# Fitting a helical minibinder to a bacterial transposase

The target is a bacterial transposase, or possibly one domain of it. The starting minibinder, a pair of helices of 70 residues in all, lies along the target's long C-terminal helix and also touches its N-terminal region.

Target sequence: MARYNRTDHMKSIHSSRKAQTQRKVDEAIQKLVRAKGKINFNSVASLAGVAKATLYNHSDIRERIETLRDQQANVSHPEMLKYKMDQNNKDAIIASLQRKIKKIEKENKELREQLKMAYGEIYKKI

Starting binder: DREEMRELLESIMAADDDAKANVEKAMEQAESAPGEEARRLLEDALEELQEMRRDDREMLPELREMAREQ

In silico complex, binder last:
Amino acid sequence: MARYNRTDHMKSIHSSRKAQTQRKVDEAIQKLVRAKGKINFNSVASLAGVAKATLYNHSDIRERIETLRDQQANVSHPEMLKYKMDQNNKDAIIASLQRKIKKIEKENKELREQLKMAYGEIYKKI
Amino acid sequence: DREEMRELLESIMAADDDAKANVEKAMEQAESAPGEEARRLLEDALEELQEMRRDDREMLPELREMAREQ
């Protein structure tokens, strides 16, 4: 199987990204279960570091969270995850990360505009 | 076939929207989080942006070639 297939390559790129979202959600759910925390779209989104809309848009993830939420509704809920304040703020590291993020956000915005243009060209022709 | 290709392209673009929303959420949460949690949130956002950039850089020439082939 040495033949290059463009659509398969595109699917591979896309699939790797979906798998990452799945891993983040799985880890968040495992953490909530271990801590006996409440499982719902808000808690999973917050702990996984994903937007709640992302969870709704992935039907398999959405169904899994709905199932776990409904299963917990029949059992008394444990305390929420304990949040500890850390007064030792690392401003220099945070500022460096913020600058890197802004730089890459700009690059990604430009890339996305180019992707939209290429997509529009394909759409007009198919 | 054409409909399958359209669905794939639409799904690819939606994934970028999802990733952008994830980064925006992480940035908002980091503004009010204590230092260690803020750093973790920003590191996760940076990683997602870097993955978006890598994937989009790889995807763009594929889309451009596909447009030419059509």

Every structure and outcome here is a model's prediction, not an experimental result. Mutations are always in the binder, and each design is made from and compared with the template, the best design so far.

## The target's N-terminal region and the end of its long helix

Q: In design 1, how do D18N, N22H, E51A and E62I affect the bound state?

A: It is predicted to be destabilised. All four positions lose steady contact, and the binder shifts. Binder Glu62 had hydrogen-bonded to target Tyr4 and His9 and paired with target Arg6. Isoleucine can do neither, which may contribute.

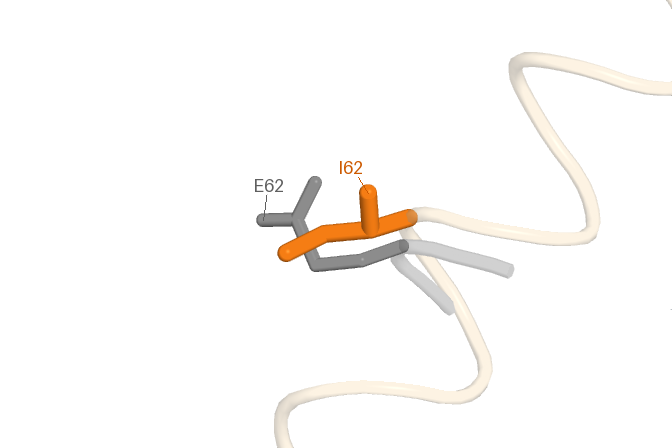
E62I, with the old binder overlaid on the new pose, the old side chain gray, the new orange, and no target residue (blue in other close-ups) near enough to draw. These views use one predicted model apiece and draw its polar contacts as dashes; the text goes by what most predictions agree on, which may be fewer bonds.

Q: Does design 2, with L8V, L63R and M66Q, sacrifice binding strength?

A: Yes, predicted strength is sacrificed. The pose moves, and Val8 trades target Lys11 for Tyr119. Binder positions 63 and 66 both leave target Met10, and Arg63 also leaves Ala118 and Ile122. Polar side chains probably suit this greasy patch poorly.

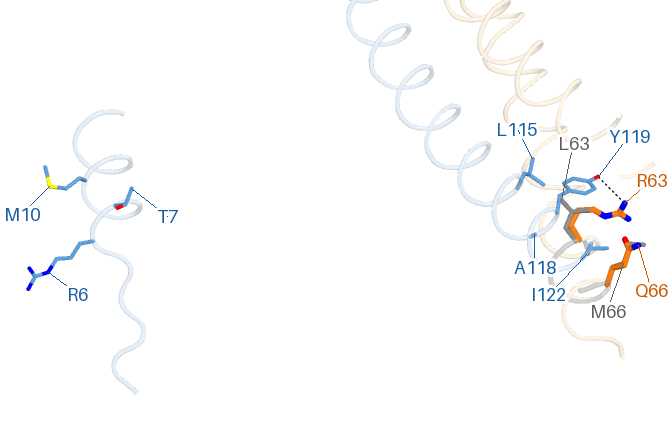
L63R and M66Q beside target Met10, Leu115, Tyr119 and Ile122.

Q: Is complex formation favoured or disfavoured by R6H, R40H and E65L in design 3?

A: Neither, in the prediction. Binder His6 still rests on target Tyr123, Leu65 keeps its predecessor's contact with target Arg6, and position 40 stays peripheral.

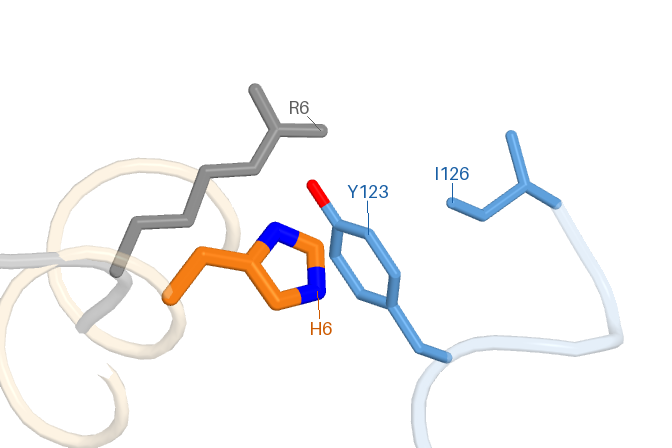
R6H near target Tyr123 and Ile126.

Q: What is the impact of N22S, V23I, L63V and M66F on design 4's bound state?

A: The modelled state is essentially unaltered. Val63 and Phe66 keep nonpolar contact with target Ile122, while Ile23 stays marginal. Ser22 gives up hydrogen bonds to target Ala51 and Thr54, suggesting they are dispensable.

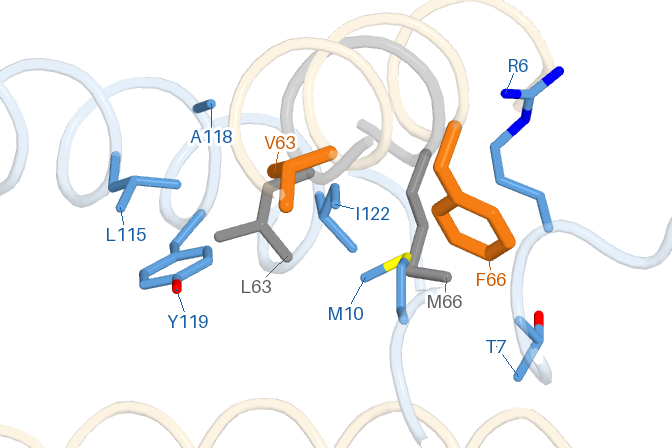
L63V and M66F near target Arg6, Ala118, Tyr119 and Ile122.

## Along the target's long helix

Q: Do L8G, R39F and R57A cost design 5 binding strength?

A: Yes, a large loss is predicted. Phe39 adds target Leu97 to its Ile93 contact, but Gly8 loses target Lys11, Ala57 loses the salt bridge to target Glu107, and the pose shifts. Flexible glycine may also weaken the binder's first helix.

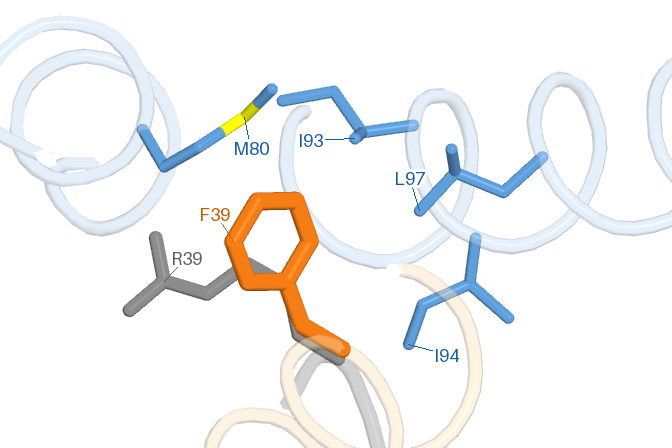
R39F near target Ile93, Ile94 and Leu97, with the old binder overlaid on the new pose.

Q: Do R2M, A15S and E69K favour or disfavour complex formation in design 6?

A: Neither; predicted formation is about the same. Met2 settles against target Ile126, and Ser15 hydrogen-bonds to target Arg112 instead of Arg17. The charge reversal at binder position 69 removes a salt bridge to target Arg6. These changes may be minor or may cancel.

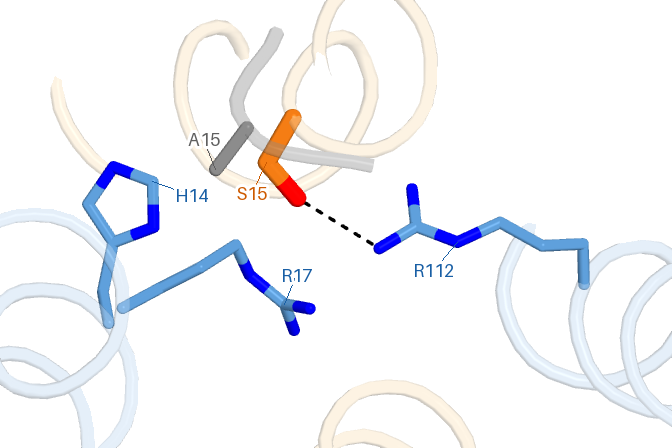
A15S near target His14, Arg17 and Arg112.

Q: How would you characterise the impact of E4Q, E37I, L60W and R64T on design 7's bound state?

A: It is predicted to be greatly destabilised, with no reliable pose to inspect. In the template, binder Glu4 and Glu37 engage target Lys11 and Tyr83, Leu60 sits against target Gln114 and Leu115, and Arg64 hydrogen-bonds to that glutamine. Tryptophan may be too bulky, but the cause is unresolved.

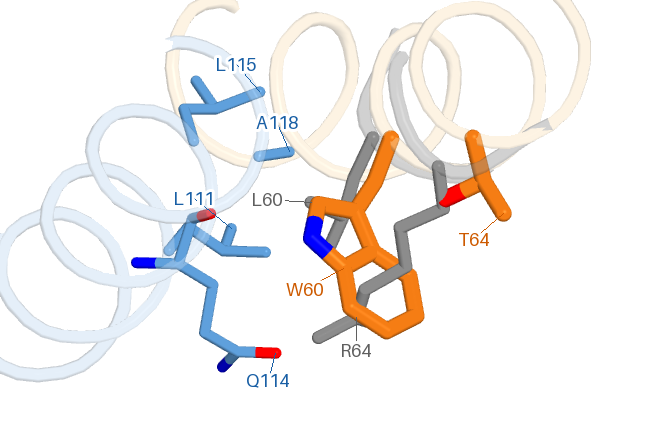
L60W and R64T near target Gln114 and Leu115, with the variant overlaid on the earlier pose.

Q: Does design 8, with E10Y, D17F, R57P and L63V, sacrifice binding strength?

A: Yes, heavily in the prediction, and its placement is uncertain. Phe17 cannot keep aspartate's salt bridge to target Arg112, and Pro57 probably disrupts the binder's second helix. Val63 is a weaker suspect, since design 4 tolerates it.

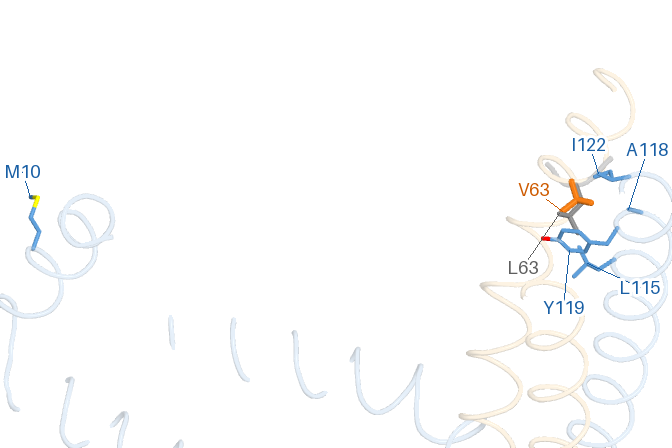
L63V near target Leu115, Ala118, Tyr119 and Ile122.

Q: Is complex formation favoured or disfavoured by M13I, E36R and R53H in design 9?

A: Neither, by prediction. Ile13 largely withdraws from the target, and Arg36 ends a like-charge encounter with target Asp86. His53 trades a salt bridge to target Glu107 for a hydrogen bond to Asn108. Binder Arg57 loses its Glu107 bridge too, so that pairing looks optional.

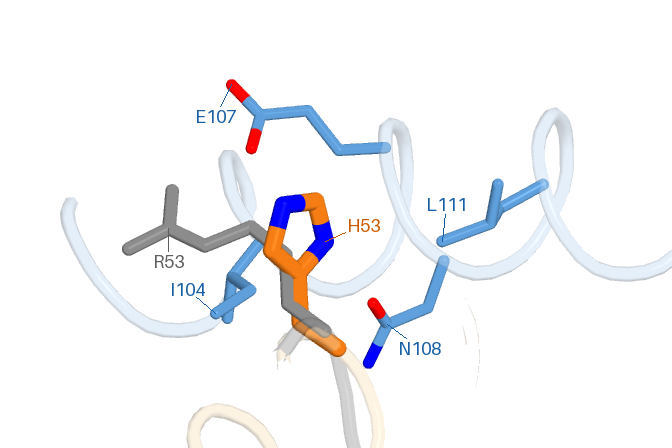
R53H beside target Ile104, Glu107 and Asn108.

Q: What do L9Y, R39I, E43Q and R53K do to the bound state in design 10?

A: It is predicted to be stabilised, and this design becomes the template. Tyr9 lies against target Lys116 and Tyr119. Ile39 extends arginine's contact with target Ile93 to Lys90 and Ile94, plausibly a better nonpolar match. Gln43 keeps target Leu97, and Lys53 keeps the Glu107 bridge. The binder shifts, shedding contacts with target Lys11 and His14. No mutation can be credited alone.

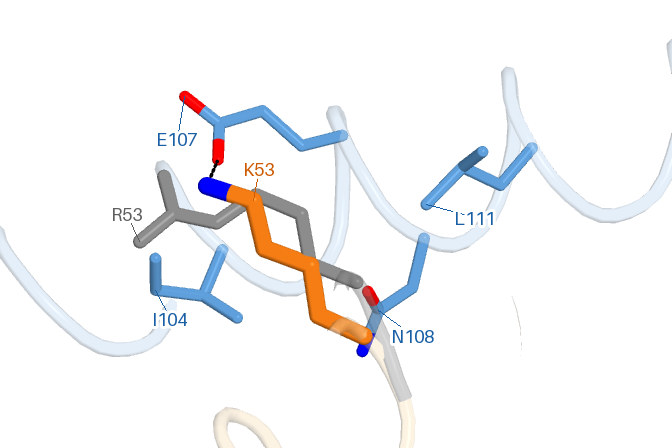
R53K near target Ile104, Glu107 and Asn108.

Q: Do R2E, E36K and L60F sacrifice binding strength in design 11?

A: Yes, a steep drop is predicted. Glu2 moves from target Ile122 to Tyr123 and Ile126, and Lys36 remains marginal. Phe60 adds target Leu111, but the pose shifts, binder Asp16 loses target Arg112, and binder Leu63 loses target Ala118 and Tyr119. As in design 7, a ring at position 60 may crowd the interface.

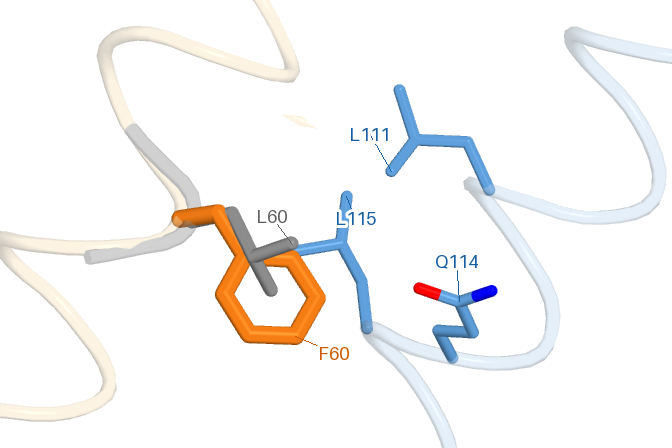
L60F beside target Leu111, Gln114 and Leu115, with the old binder overlaid on the new pose.

Q: Do L63M, A67R and Q70L favour or disfavour complex formation in design 12?

A: Neither, in the model, although the pose moves. Met63 retains only target Tyr119, Arg67 gains a salt bridge to target Glu121, and Leu70 hardly engages. The new charge pair may offset the lost packing.

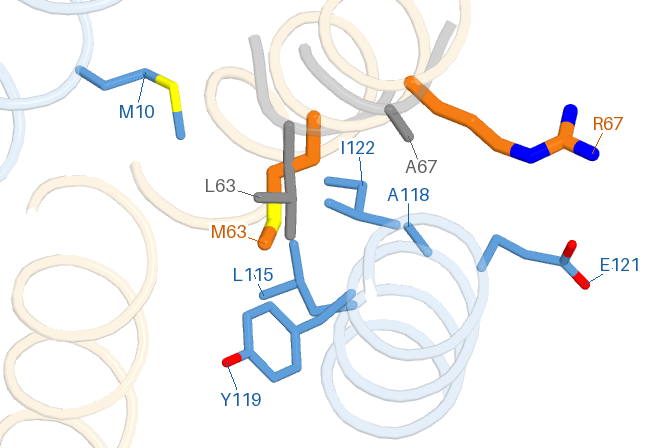
L63M and A67R near target Tyr119 and Glu121, with the old binder overlaid on the new pose.

## The binder's turn and its flanking helices

Q: How do G35Y, E36D and D56M affect the bound state in design 13?

A: It is predicted to be stabilised, making this the template. Where glycine barely reached, Tyr35 nestles between target Gln30, Val33 and Arg34 and the long helix's Gln87, Lys90 and Ile94, hydrogen-bonding to Asp91. Binder Asp36 bonds to target Gln30 and Lys90, despite nearby target Asp26. Met56 replaces a charge against target Leu111 and Leu115 and also reaches Asn108 and Arg112. Either region could supply the gain.

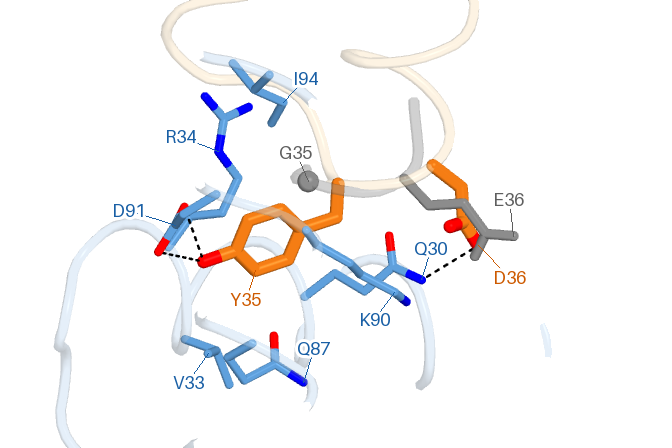
G35Y and E36D among target Gln30, Arg34, Lys90 and Asp91, with the old binder overlaid on the new pose.

Q: Does design 14, with E31D, Y35K, R57K and Q70F, sacrifice binding strength?

A: No, predicted strength is roughly preserved. Lys35 loses target Gln30 and Arg34 but keeps Lys90 and Ile94 and forms a salt bridge with Asp91, so a ring seems inessential here. Asp31 stays peripheral, Lys57 keeps target Leu111, and Phe70 picks up target Ile122.

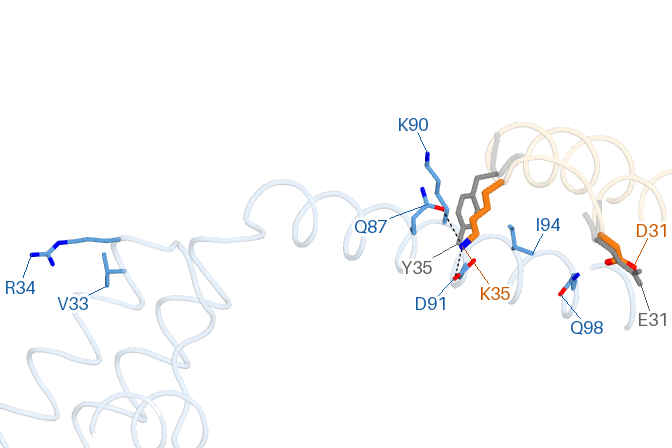
Y35K and E31D near target Lys90, Asp91, Ile94 and Gln98.

Q: Is complex formation favoured or disfavoured by R6M, P34E, Q50R and L60V in design 15?

A: Disfavoured, in the prediction. Met6 gains target Tyr119, while Arg50 and Val60 keep their partners. Glu34 loses proline's packing on target Glu27, Gln30 and Lys31, and nearby backbone hydrogen bonds to target Arg34 disappear. Proline may hold the turn in shape.

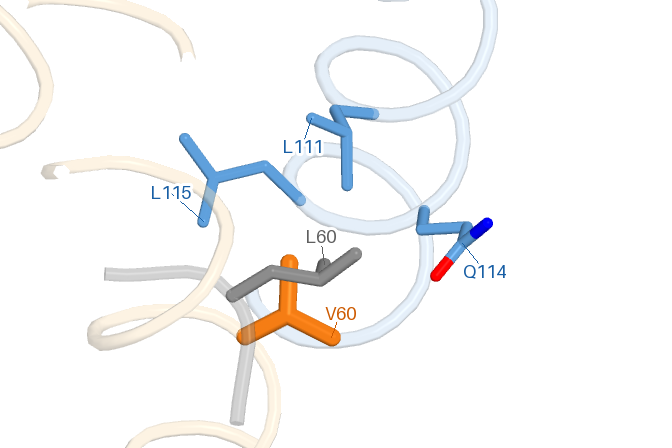
L60V near target Gln114 and Leu115, with the old binder overlaid on the new pose.

Q: What is the impact of M13L, D16Y and L60I on design 16's bound state?

A: The computed state is about as stable. Leu13 loosens contact with target Arg112 and Leu115. Binder positions 16 and 17 lose their Arg112 salt bridges, but Tyr16 lies across target Asn108, Lys109 and Arg112, perhaps compensating. Ile60, the same size as leucine, keeps target Gln114 and Leu115.

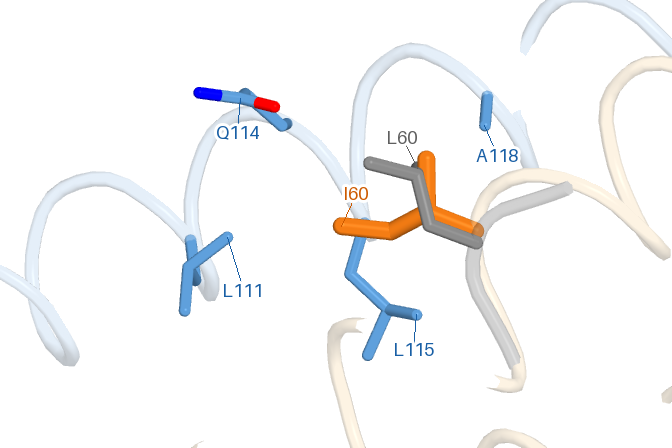
L60I beside target Leu111, Gln114 and Leu115.

Q: Do Y9A, A33D, Y35F and R57M sacrifice binding strength in design 17?

A: Yes, the predicted loss is large. Ala9 no longer reaches target Leu115, Lys116 or Tyr119, and Asp33 loses a backbone hydrogen bond to target Arg34. Phe35 lacks the polar tip that lets tyrosine or lysine bond to target Asp91. Met57 keeps target Leu111. Losses at both ends of the interface probably add up.

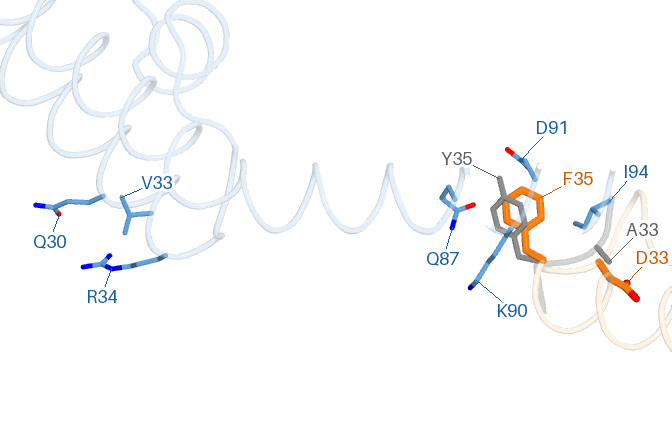
Y35F and A33D near target Arg34, Lys90 and Asp91, with the old binder overlaid on the new pose.

## The whole interface

Design 13 is the best overall, with a confidently modelled interface and better predicted binding than the start. It carries L9Y, R39I, E43Q and R53K from design 10, plus G35Y, E36D and D56M.

Final binder: DREEMRELYESIMAADDDAKANVEKAMEQAESAPYDEAIRLLQDALEELQEMKRDMREMLPELREMAREQ

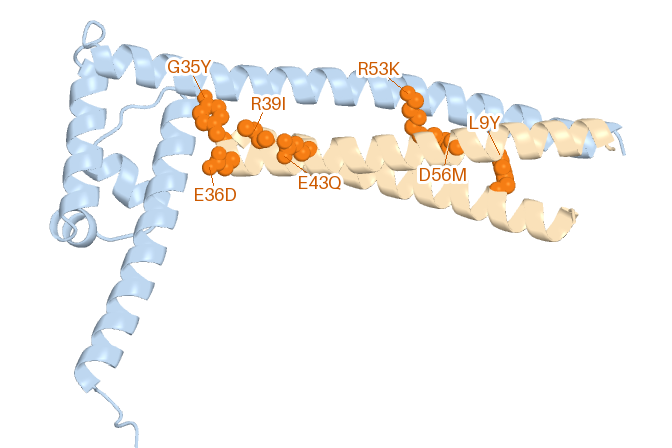
The final complex, with the target pale blue, the binder pale orange and side chains that differ from the start as orange spheres.

The predictions favour a nonpolar stripe along the target's long helix, from Ile93 to Ile122. Binder Ile39, Leu42, Leu46 and Leu49 cover its first part, although those leucines are never varied. Met56, Leu60, Leu63 and Met66 continue it, with Tyr9 against target Tyr119. Position 60 appears to suit leucine or isoleucine, and position 63 a modest nonpolar side chain.

At the turn, the predictions favour binder Pro34, Asp36 facing target Lys90, and a long side chain at 35 that can bond to target Asp91. Salt bridges to target Glu107 and Arg112 look replaceable, and the starting contacts with the target's N-terminus are absent from the final design.

Because mutations come in groups, the cautions are inferences: avoid aromatic bulk at binder position 60, a charge at 63, proline within the second helix, and stripping position 9 down to alanine.